The target is a DUF669 domain-containing protein from Dorea longicatena.

Target sequence: MLLQKLKAGIYTGKIKTYNTRRSNRTGLTYLNLTVTIKANGQKVDFQKSYCLDPGKNMDIIEIMEAVDGVDVDEEADFEKLYNHFFKVSIVYNKLGQPFIAELQVAEDFEVEEEDLF

Starting antibody Fv, numbered sequentially along each chain: VH: EVQLVQSGAEVKKPGESLKISCKGSGYTSTYAAFHWVRQAPGQRLEWMGSINTSNGKPAYNQKFKDRFVFSLDTSVSTAYLQISSLKAEDTAVYYCARHGILLRPYWGQGTTVTVSS VL: DIQMTQSPSSVSASVGDRVTITCSASQGISKFINWYQQKPGKAPKLLIYHARRLKSGVPSRFSGSGSGTDFTLTISSLQPEDFATYYCQYVFDGIMTFGGGTKLEIK

The two are predicted to dock like this:
Amino acid sequence: MLLQKLKAGIYTGKIKTYNTRRSNRTGLTYLNLTVTIKANGQKVDFQKSYCLDPGKNMDIIEIMEAVDGVDVDEEADFEKLYNHFFKVSIVYNKLGQPFIAELQVAEDFEVEEEDLF
Amino acid sequence: EVQLVQSGAEVKKPGESLKISCKGSGYTSTYAAFHWVRQAPGQRLEWMGSINTSNGKPAYNQKFKDRFVFSLDTSVSTAYLQISSLKAEDTAVYYCARHGILLRPYWGQGTTVTVSS
Amino acid sequence: DIQMTQSPSSVSASVGDRVTITCSASQGISKFINWYQQKPGKAPKLLIYHARRLKSGVPSRFSGSGSGTDFTLTISSLQPEDFATYYCQYVFDGIMTFGGGTKLEIK
Repeated sequence: MLLQKLKAGIYTGKIKTYNTRRSNRTGLTYLNLTVTIKANGQKVDFQKSYCLDPGKNMDIIEIMEAVDGVDVDEEADFEKLYNHFFKVSIVYNKLGQPFIAELQVAEDFEVEEEDLF
Repeated sequence: EVQLVQSGAEVKKPGESLKISCKGSGYTSTYAAFHWVRQAPGQRLEWMGSINTSNGKPAYNQKFKDRFVFSLDTSVSTAYLQISSLKAEDTAVYYCARHGILLRPYWGQGTTVTVSS
Repeated sequence: DIQMTQSPSSVSASVGDRVTITCSASQGISKFINWYQQKPGKAPKLLIYHARRLKSGVPSRFSGSGSGTDFTLTISSLQPEDFATYYCQYVFDGIMTFGGGTKLEIK
């Protein structure tokens, strides 16, 4: 991937792909995101997952309200994730591996021209 | 549009049992929760418990762990509340409510249960 | 578990009055409180969700505010159809918690 270590911090990103999968072991459903950021002039992909079972993950509610709007139907429309830029917080775990700590919808004024893909 | 339609009013004697249905429509998601809420005459709303539609696992308010059973028939989008060994104190209106990941509940019309000798 | 303390338990008011109802959570719940209106013999009707978001079709005289532990429902100018019982409600991890209710009566 990168010869240089990716610096921890906040990046502008986009959703590359998503899927929803039900765990056979637990019966819980997850939204799995592949998120692309632009770092050091190159695209880097990260994974982020959210449990979709009600009350398991409040962060996905914040995201879906931001992309779907105020008065959405009961069912979230994950296709709308593709229409937005995101603020992607990258941190490191104890094994020195980078991961997404937080994902938030970016406002139009928060997206710089050099961050556009 | 999400709709919940409950089965009709019941008049029962102490010691009998009953089963209330709550049929939902207007959604396709399987990662949701059905809740049962009781309201005795002149009393406030009282949460009885819920059932997770992803895995069918119920959670009961401690007060309602005896004589009350929640179940699902996902093939007909219906949640059930079964009450056994009915007592006069079970006289109430029983509501079902459903929400998905956005935690915005939709309510059934209520089922009036009267238990008298 | 989280307790919801709703006050006052009742309010006597006139058409045109401004009414404020409060709800306090025993611990932080961010913005994830709902407000309901209930009339006798009817299911609760959702007015406000996620603290401040007005449900479609609900009159704009209803508003909600607050975050964290302290939340408020405000009716800016009471109408005859607003006399009812009001509940705050929170749902987390499959558990639904209600405030004790506020009965709004005509003076």

All structures and binding outcomes described here are computed predictions, not measurements.

## Candidate 1

Assuming the binder acquires heavy G100→L, light S56→K and light D93→G, the complex is predicted to be far less stable than with the starting design, which serves as the template. Originally, the heavy G100 backbone hydrogen-bonds to target E74, light D93 forms a salt bridge with target K56, and light S56 has no consistent partner. The candidate cannot be placed reliably, and the three effects cannot be separated.

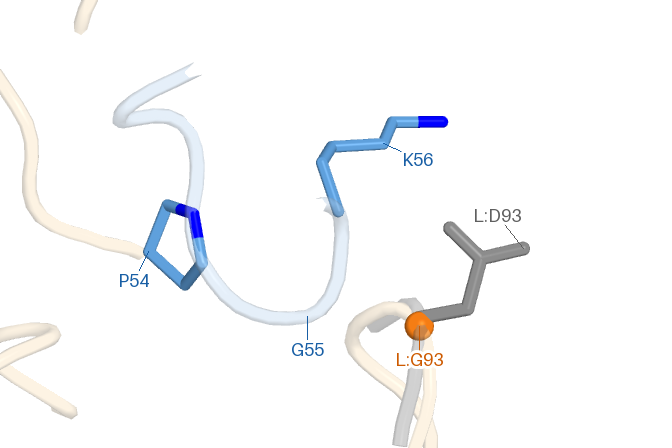
Light D93→G is overlaid on the template's pose near target P54, G55 and K56, with the old side chain gray, the new one orange and target residues blue. Only one of the repeated predictions is pictured each time, with dashes for its possible hydrogen bonds; some don't hold up in repeat predictions, and the text doesn't count them.

## Candidate 2

The binder with heavy Y31→D is a weaker predicted hit than the template. The CDR-H1 tyrosine rests against target T29 and L52, whereas the aspartate variant has no dependable binding mode. A short, charged side chain probably covers this partly nonpolar surface poorly.

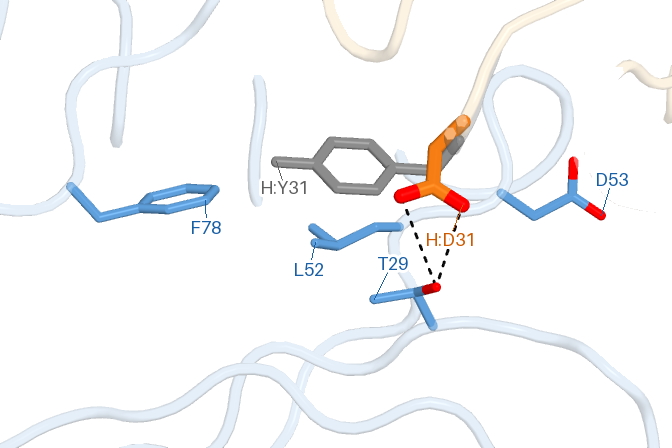
Heavy Y31→D is shown with target T29, L52, D53 and F78.

## Candidate 3

The binder bearing heavy R104→Q is predicted to underperform the template. This CDR-H3 arginine hydrogen-bonds to the backbone of target V72, and with glutamine the placement becomes uncertain. The surrounding target loop is acidic, so arginine's charge and reach may both matter.

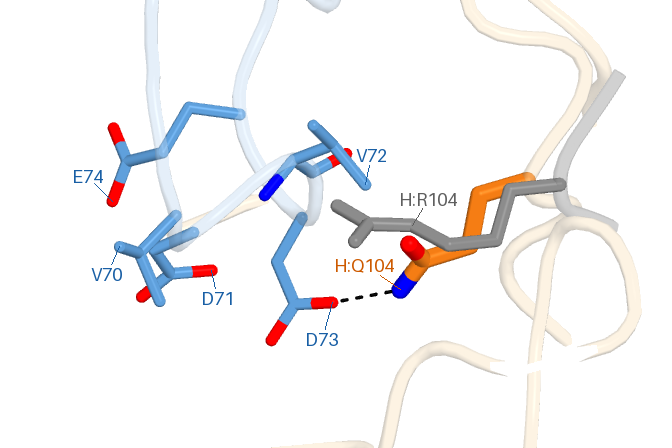
Heavy R104→Q is shown beside target residues V70 to E74.

## Candidate 4

With heavy I101→F, the modelled complex is more stable. Isoleucine at this CDR-H3 position contacts target L52 and F78, and phenylalanine keeps both while reaching I60, M64 and A76. The larger ring appears to fill a hydrophobic pocket more completely, outweighing a lost hydrogen bond between heavy N52 and target D53. This candidate becomes the template.

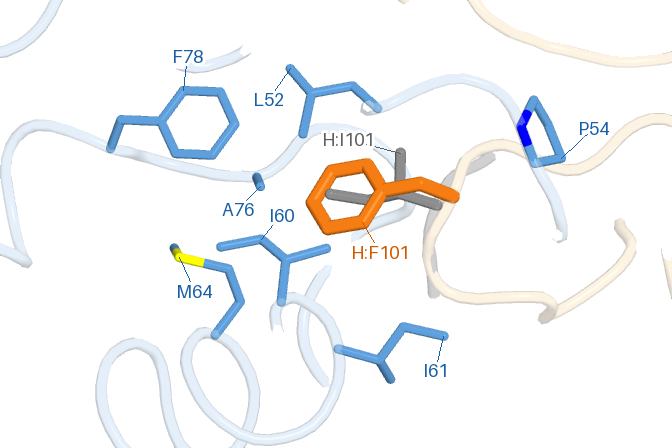
Heavy I101→F is shown among target L52, I60, M64, A76 and F78.

## Candidate 5

Heavy L102→M together with light K31→R gives a stronger predicted hit. The template's leucine contacts target I61, while the flexible methionine also reaches M64 and V72. In CDR-L1, arginine retains lysine's salt bridges to target E62 and E65. Elsewhere, heavy N52 regains its bond to target D53. Broader hydrophobic coverage is a plausible explanation, but neither mutation is tested alone. Both are carried forward.

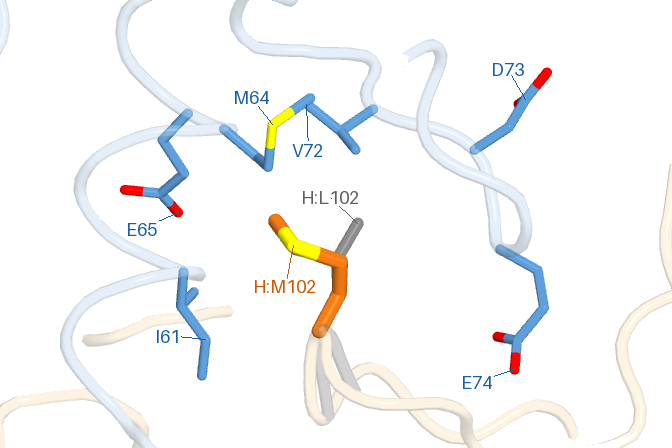
Heavy L102→M is shown with target I61, M64 and V72.

## Candidate 6

The binder bearing heavy S29→T, heavy A33→S and light S30→N is predicted to outperform the template. Heavy residue 29 keeps its backbone hydrogen bond to target E75, and heavy residue 33 still only grazes target P54. Light N30 brushes target M58, where serine had no regular contact, and light D93 loses its salt bridge to target K56. These contacts do not explain the gain. All three mutations enter the template.

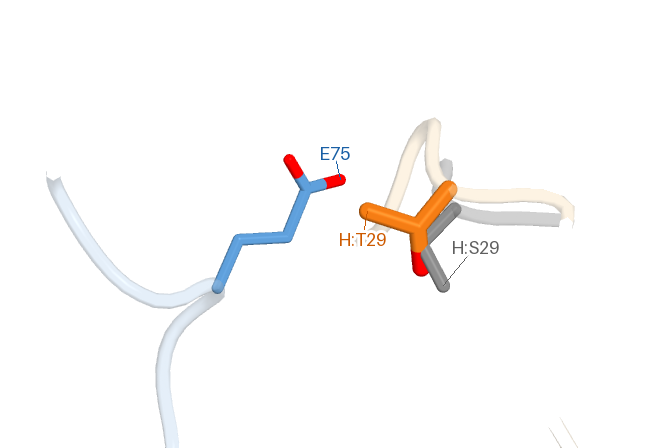
Heavy S29→T is shown beside target E75.

## Candidate 7

If the binder takes on heavy T29→Y, Y31→W and F101→S, the complex is expected to be much less stable. No reliable arrangement emerges to replace the template's contacts with target E75, with T29 and L52, and with the hydrophobic pocket, respectively. Small, polar serine probably leaves that pocket unfilled, although the bulkier CDR-H1 residues could also interfere.

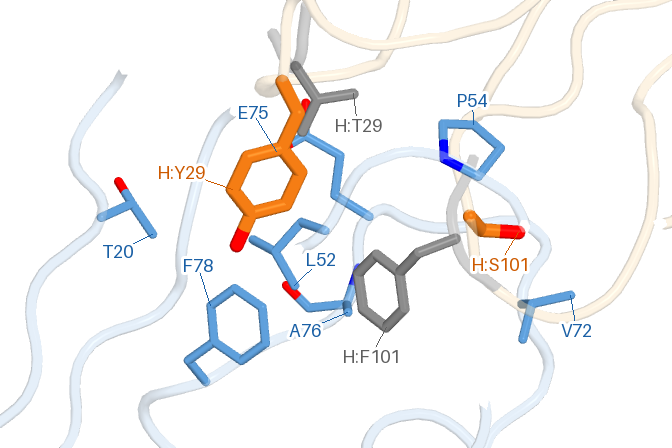
Heavy F101→S and T29→Y are overlaid on the template's pose near target L52, E75, A76 and F78.

## Candidate 8

The binder with heavy Y27→F and Y106→K is a weaker hit in the prediction. Phenylalanine preserves the contact with target E75. Lysine forms a salt bridge with target D73, where tyrosine only skims D73 and E74. However, heavy R104 loses the salt bridge it makes to target D71 in the template, and heavy M102 and L103 lose target V72 and M58, respectively. The new charge pair may not offset these losses, though neither mutation is isolated.

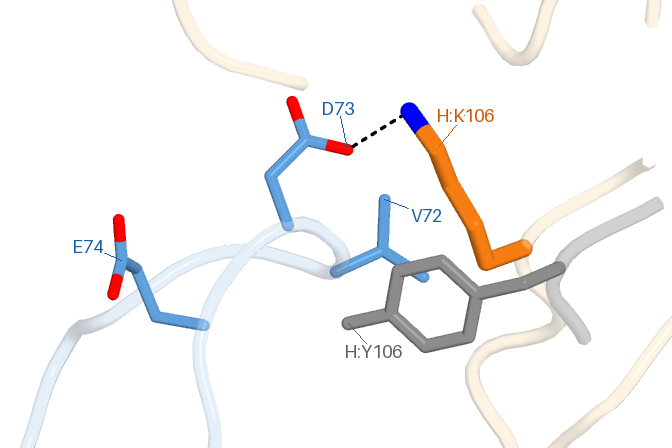
Heavy Y106→K is shown with target V72, D73 and E74.

## Candidate 9

The binder bearing heavy Y106→G underperforms the template in the model. Glycine gives up tyrosine's marginal contacts. Although light Y49 gains contact with target V70 and V72, heavy M102 again loses V72 and heavy R104 again loses D71. The recurrence suggests that Y106 helps position CDR-H3 despite contributing little directly.

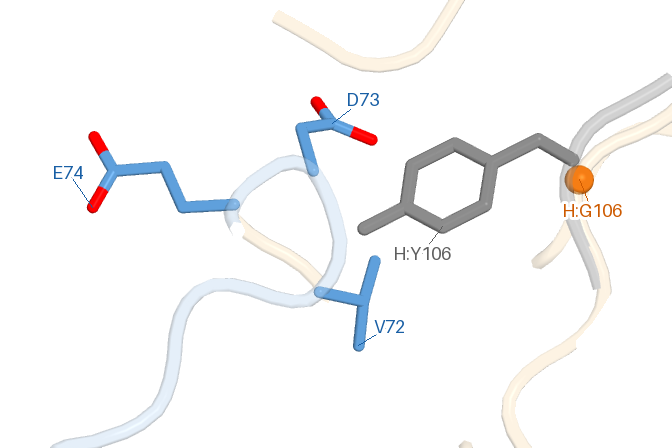
Heavy Y106→G is shown with target V72, D73 and E74.

## Candidate 10

Assuming heavy S54→F, heavy R104→Y and light Y49→F are introduced, predicted stability falls sharply. In the template, heavy S54 hydrogen-bonds to target R22 and D53, heavy R104 pairs with D71, and the framework residue light Y49 hydrogen-bonds to the V70 backbone. Each mutation removes a hydroxyl or a charge, and the binder's position becomes unresolved. Their individual costs are unknown.

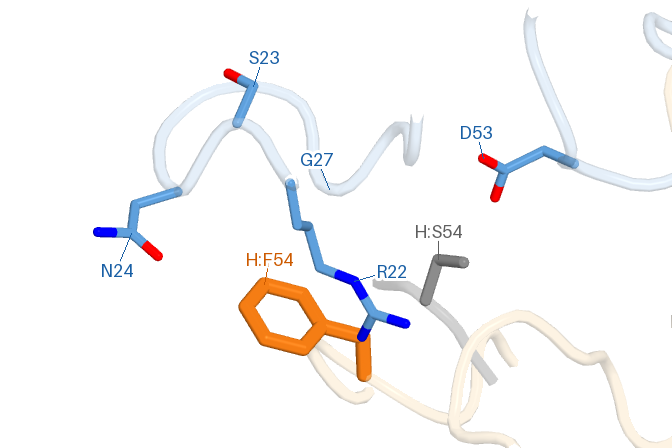
Heavy S54→F is shown near target R22, N24, G27 and D53.

## Candidate 11

Heavy R104→W makes a far weaker predicted hit. Tryptophan lies against target V72 but cannot reproduce the salt bridge with D71, and heavy M102 is displaced from target I61, M64 and V72. As with glutamine, losing the positive charge probably hurts, and the bulky ring may also disturb the neighboring hydrophobic contacts.

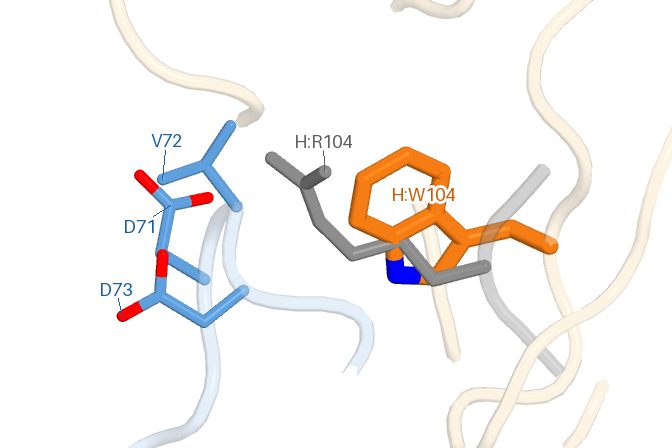
Heavy R104→W is shown with target D71, V72 and D73.

## Candidate 12

The binder bearing heavy F101→I is expected to underperform the template. Isoleucine keeps target L52 and gains V72 and a backbone hydrogen bond to D73, but gives up I60, M64, A76 and F78. Heavy T28 also loses its hydrogen bonds to target E75. This reversal of candidate 4 supports the inference that the pocket suits the larger ring.

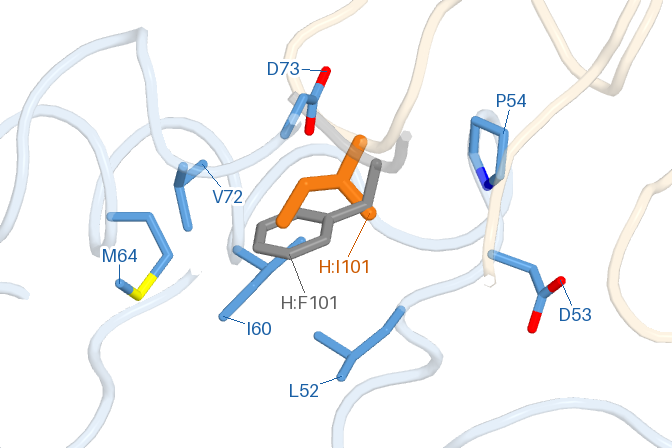
Heavy F101→I is shown with target L52, I60, M64, V72 and D73.

## Candidate 13

With heavy T29→S, S54→V and F101→A, the computed complex is much less stable, and its geometry is uncertain. Serine at heavy position 29 supported the backbone bond to target E75 in earlier templates. More likely causes are valine, which lacks a hydroxyl for target D53, and alanine, which is too short to fill the pocket.

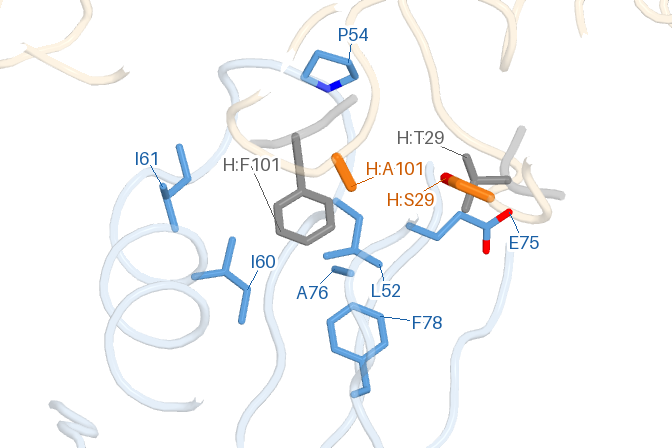
Heavy F101→A and T29→S are overlaid on the template's pose near target L52, I60, E75 and F78.

## Candidate 14

The binder with heavy G100→S is a much weaker predicted hit. Glycine lightly touches target P54, while serine finds no stable partner. The binder shifts, separating heavy H99, M102 and L103 from target P54, V72 and M58, respectively. CDR-H3 may need glycine's small size or backbone freedom here, which would also fit the result with leucine in candidate 1.

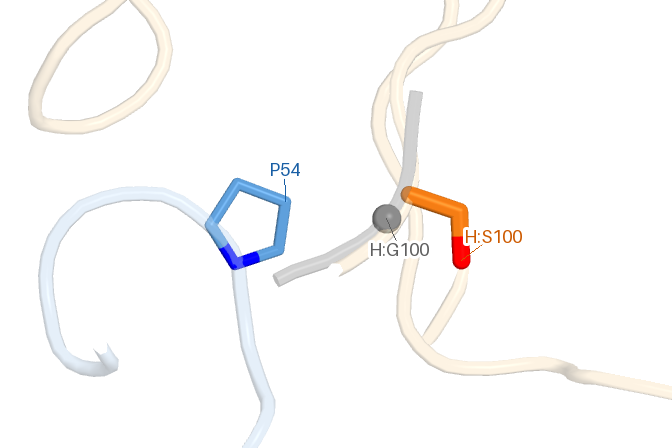
Heavy G100→S is shown beside target P54.

## Candidate 15

The binder bearing heavy S54→Y and F101→V is predicted to underperform the template by a wide margin, with no well-defined docking. Tyrosine may be too large for serine's site by target R22 and D53, and valine too small for phenylalanine's pocket. Heavy S54 is never changed alone, so its importance remains uncertain.

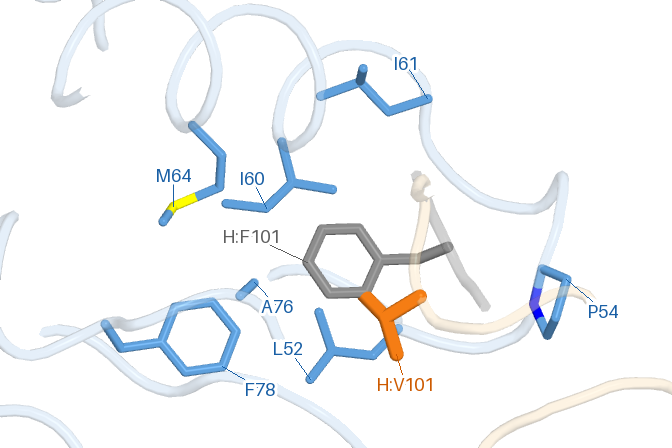
Heavy F101→V is overlaid on the template's pose among target L52, I60, M64, A76 and F78.

## Candidate 16

Assuming the binder acquires light N30→R, the modelled complex is less stable. Asparagine only grazes target M58, whereas arginine lies against it and forms salt bridges with D59 and E62. Meanwhile, heavy F101 loses target F78 and heavy M102 loses M64. The peripheral charge pairs may draw the binder away from its hydrophobic contacts.

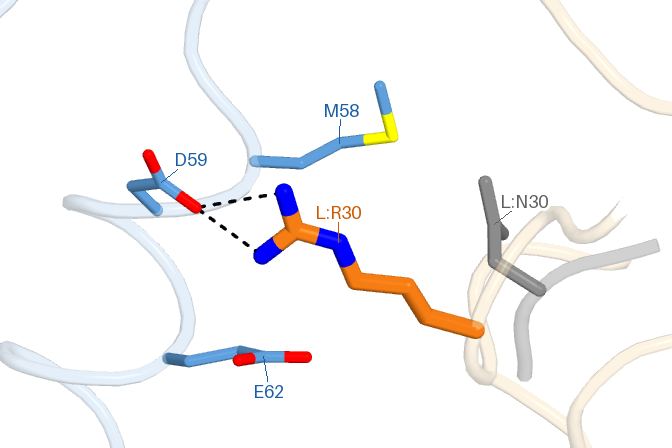
Light N30→R is shown with target M58, D59 and E62.

## Final design and target preferences

Candidate 6 is the best design overall, with a confidently modelled interface and far better predicted binding than the start. It carries heavy S29→T, A33→S, I101→F and L102→M, and light S30→N and K31→R.

Final sequence: VH: EVQLVQSGAEVKKPGESLKISCKGSGYTTTYASFHWVRQAPGQRLEWMGSINTSNGKPAYNQKFKDRFVFSLDTSVSTAYLQISSLKAEDTAVYYCARHGFMLRPYWGQGTTVTVSS VL: DIQMTQSPSSVSASVGDRVTITCSASQGINRFINWYQQKPGKAPKLLIYHARRLKSGVPSRFSGSGSGTDFTLTISSLQPEDFATYYCQYVFDGIMTFGGGTKLEIK

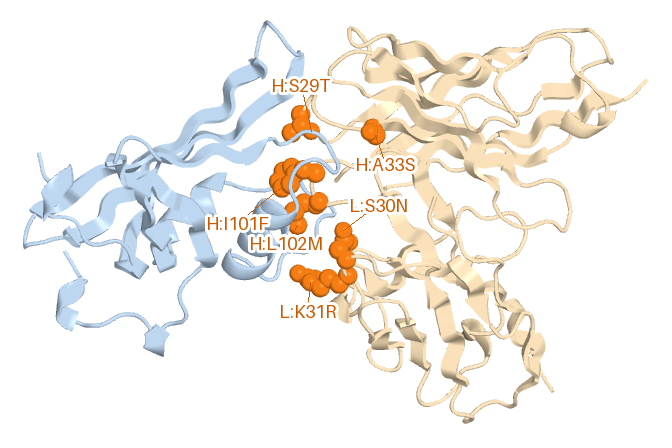
The final complex shows the target in pale blue, the binder in pale orange and the side chains that differ from the start as orange spheres.

The predictions favor a hydrophobic center on CDR-H3. Phenylalanine at heavy 101 has the clearest support, occupying the pocket of target L52, I60, M64, A76 and F78. Heavy M102, heavy L103 and light F32 extend this coverage around target I61, and aromatic heavy Y31 covers target T29 and L52. Glycine at heavy 100 and tyrosine at heavy 106 appear to support the loop.

Around this center, the modelled interface pairs basic and polar side chains with the target's acidic residues. Heavy R104 meets D71, light R31 meets E62 and E65, and light H50 and R53 also engage E65. Small hydroxyl residues, heavy T28 and S54, bond to target E75 and D53.

The predictions argue against shrinking heavy 101, adding a side chain at heavy 100, removing the charge at heavy 104, placing aspartate at heavy 31, or gaining peripheral salt bridges at the expense of the hydrophobic center.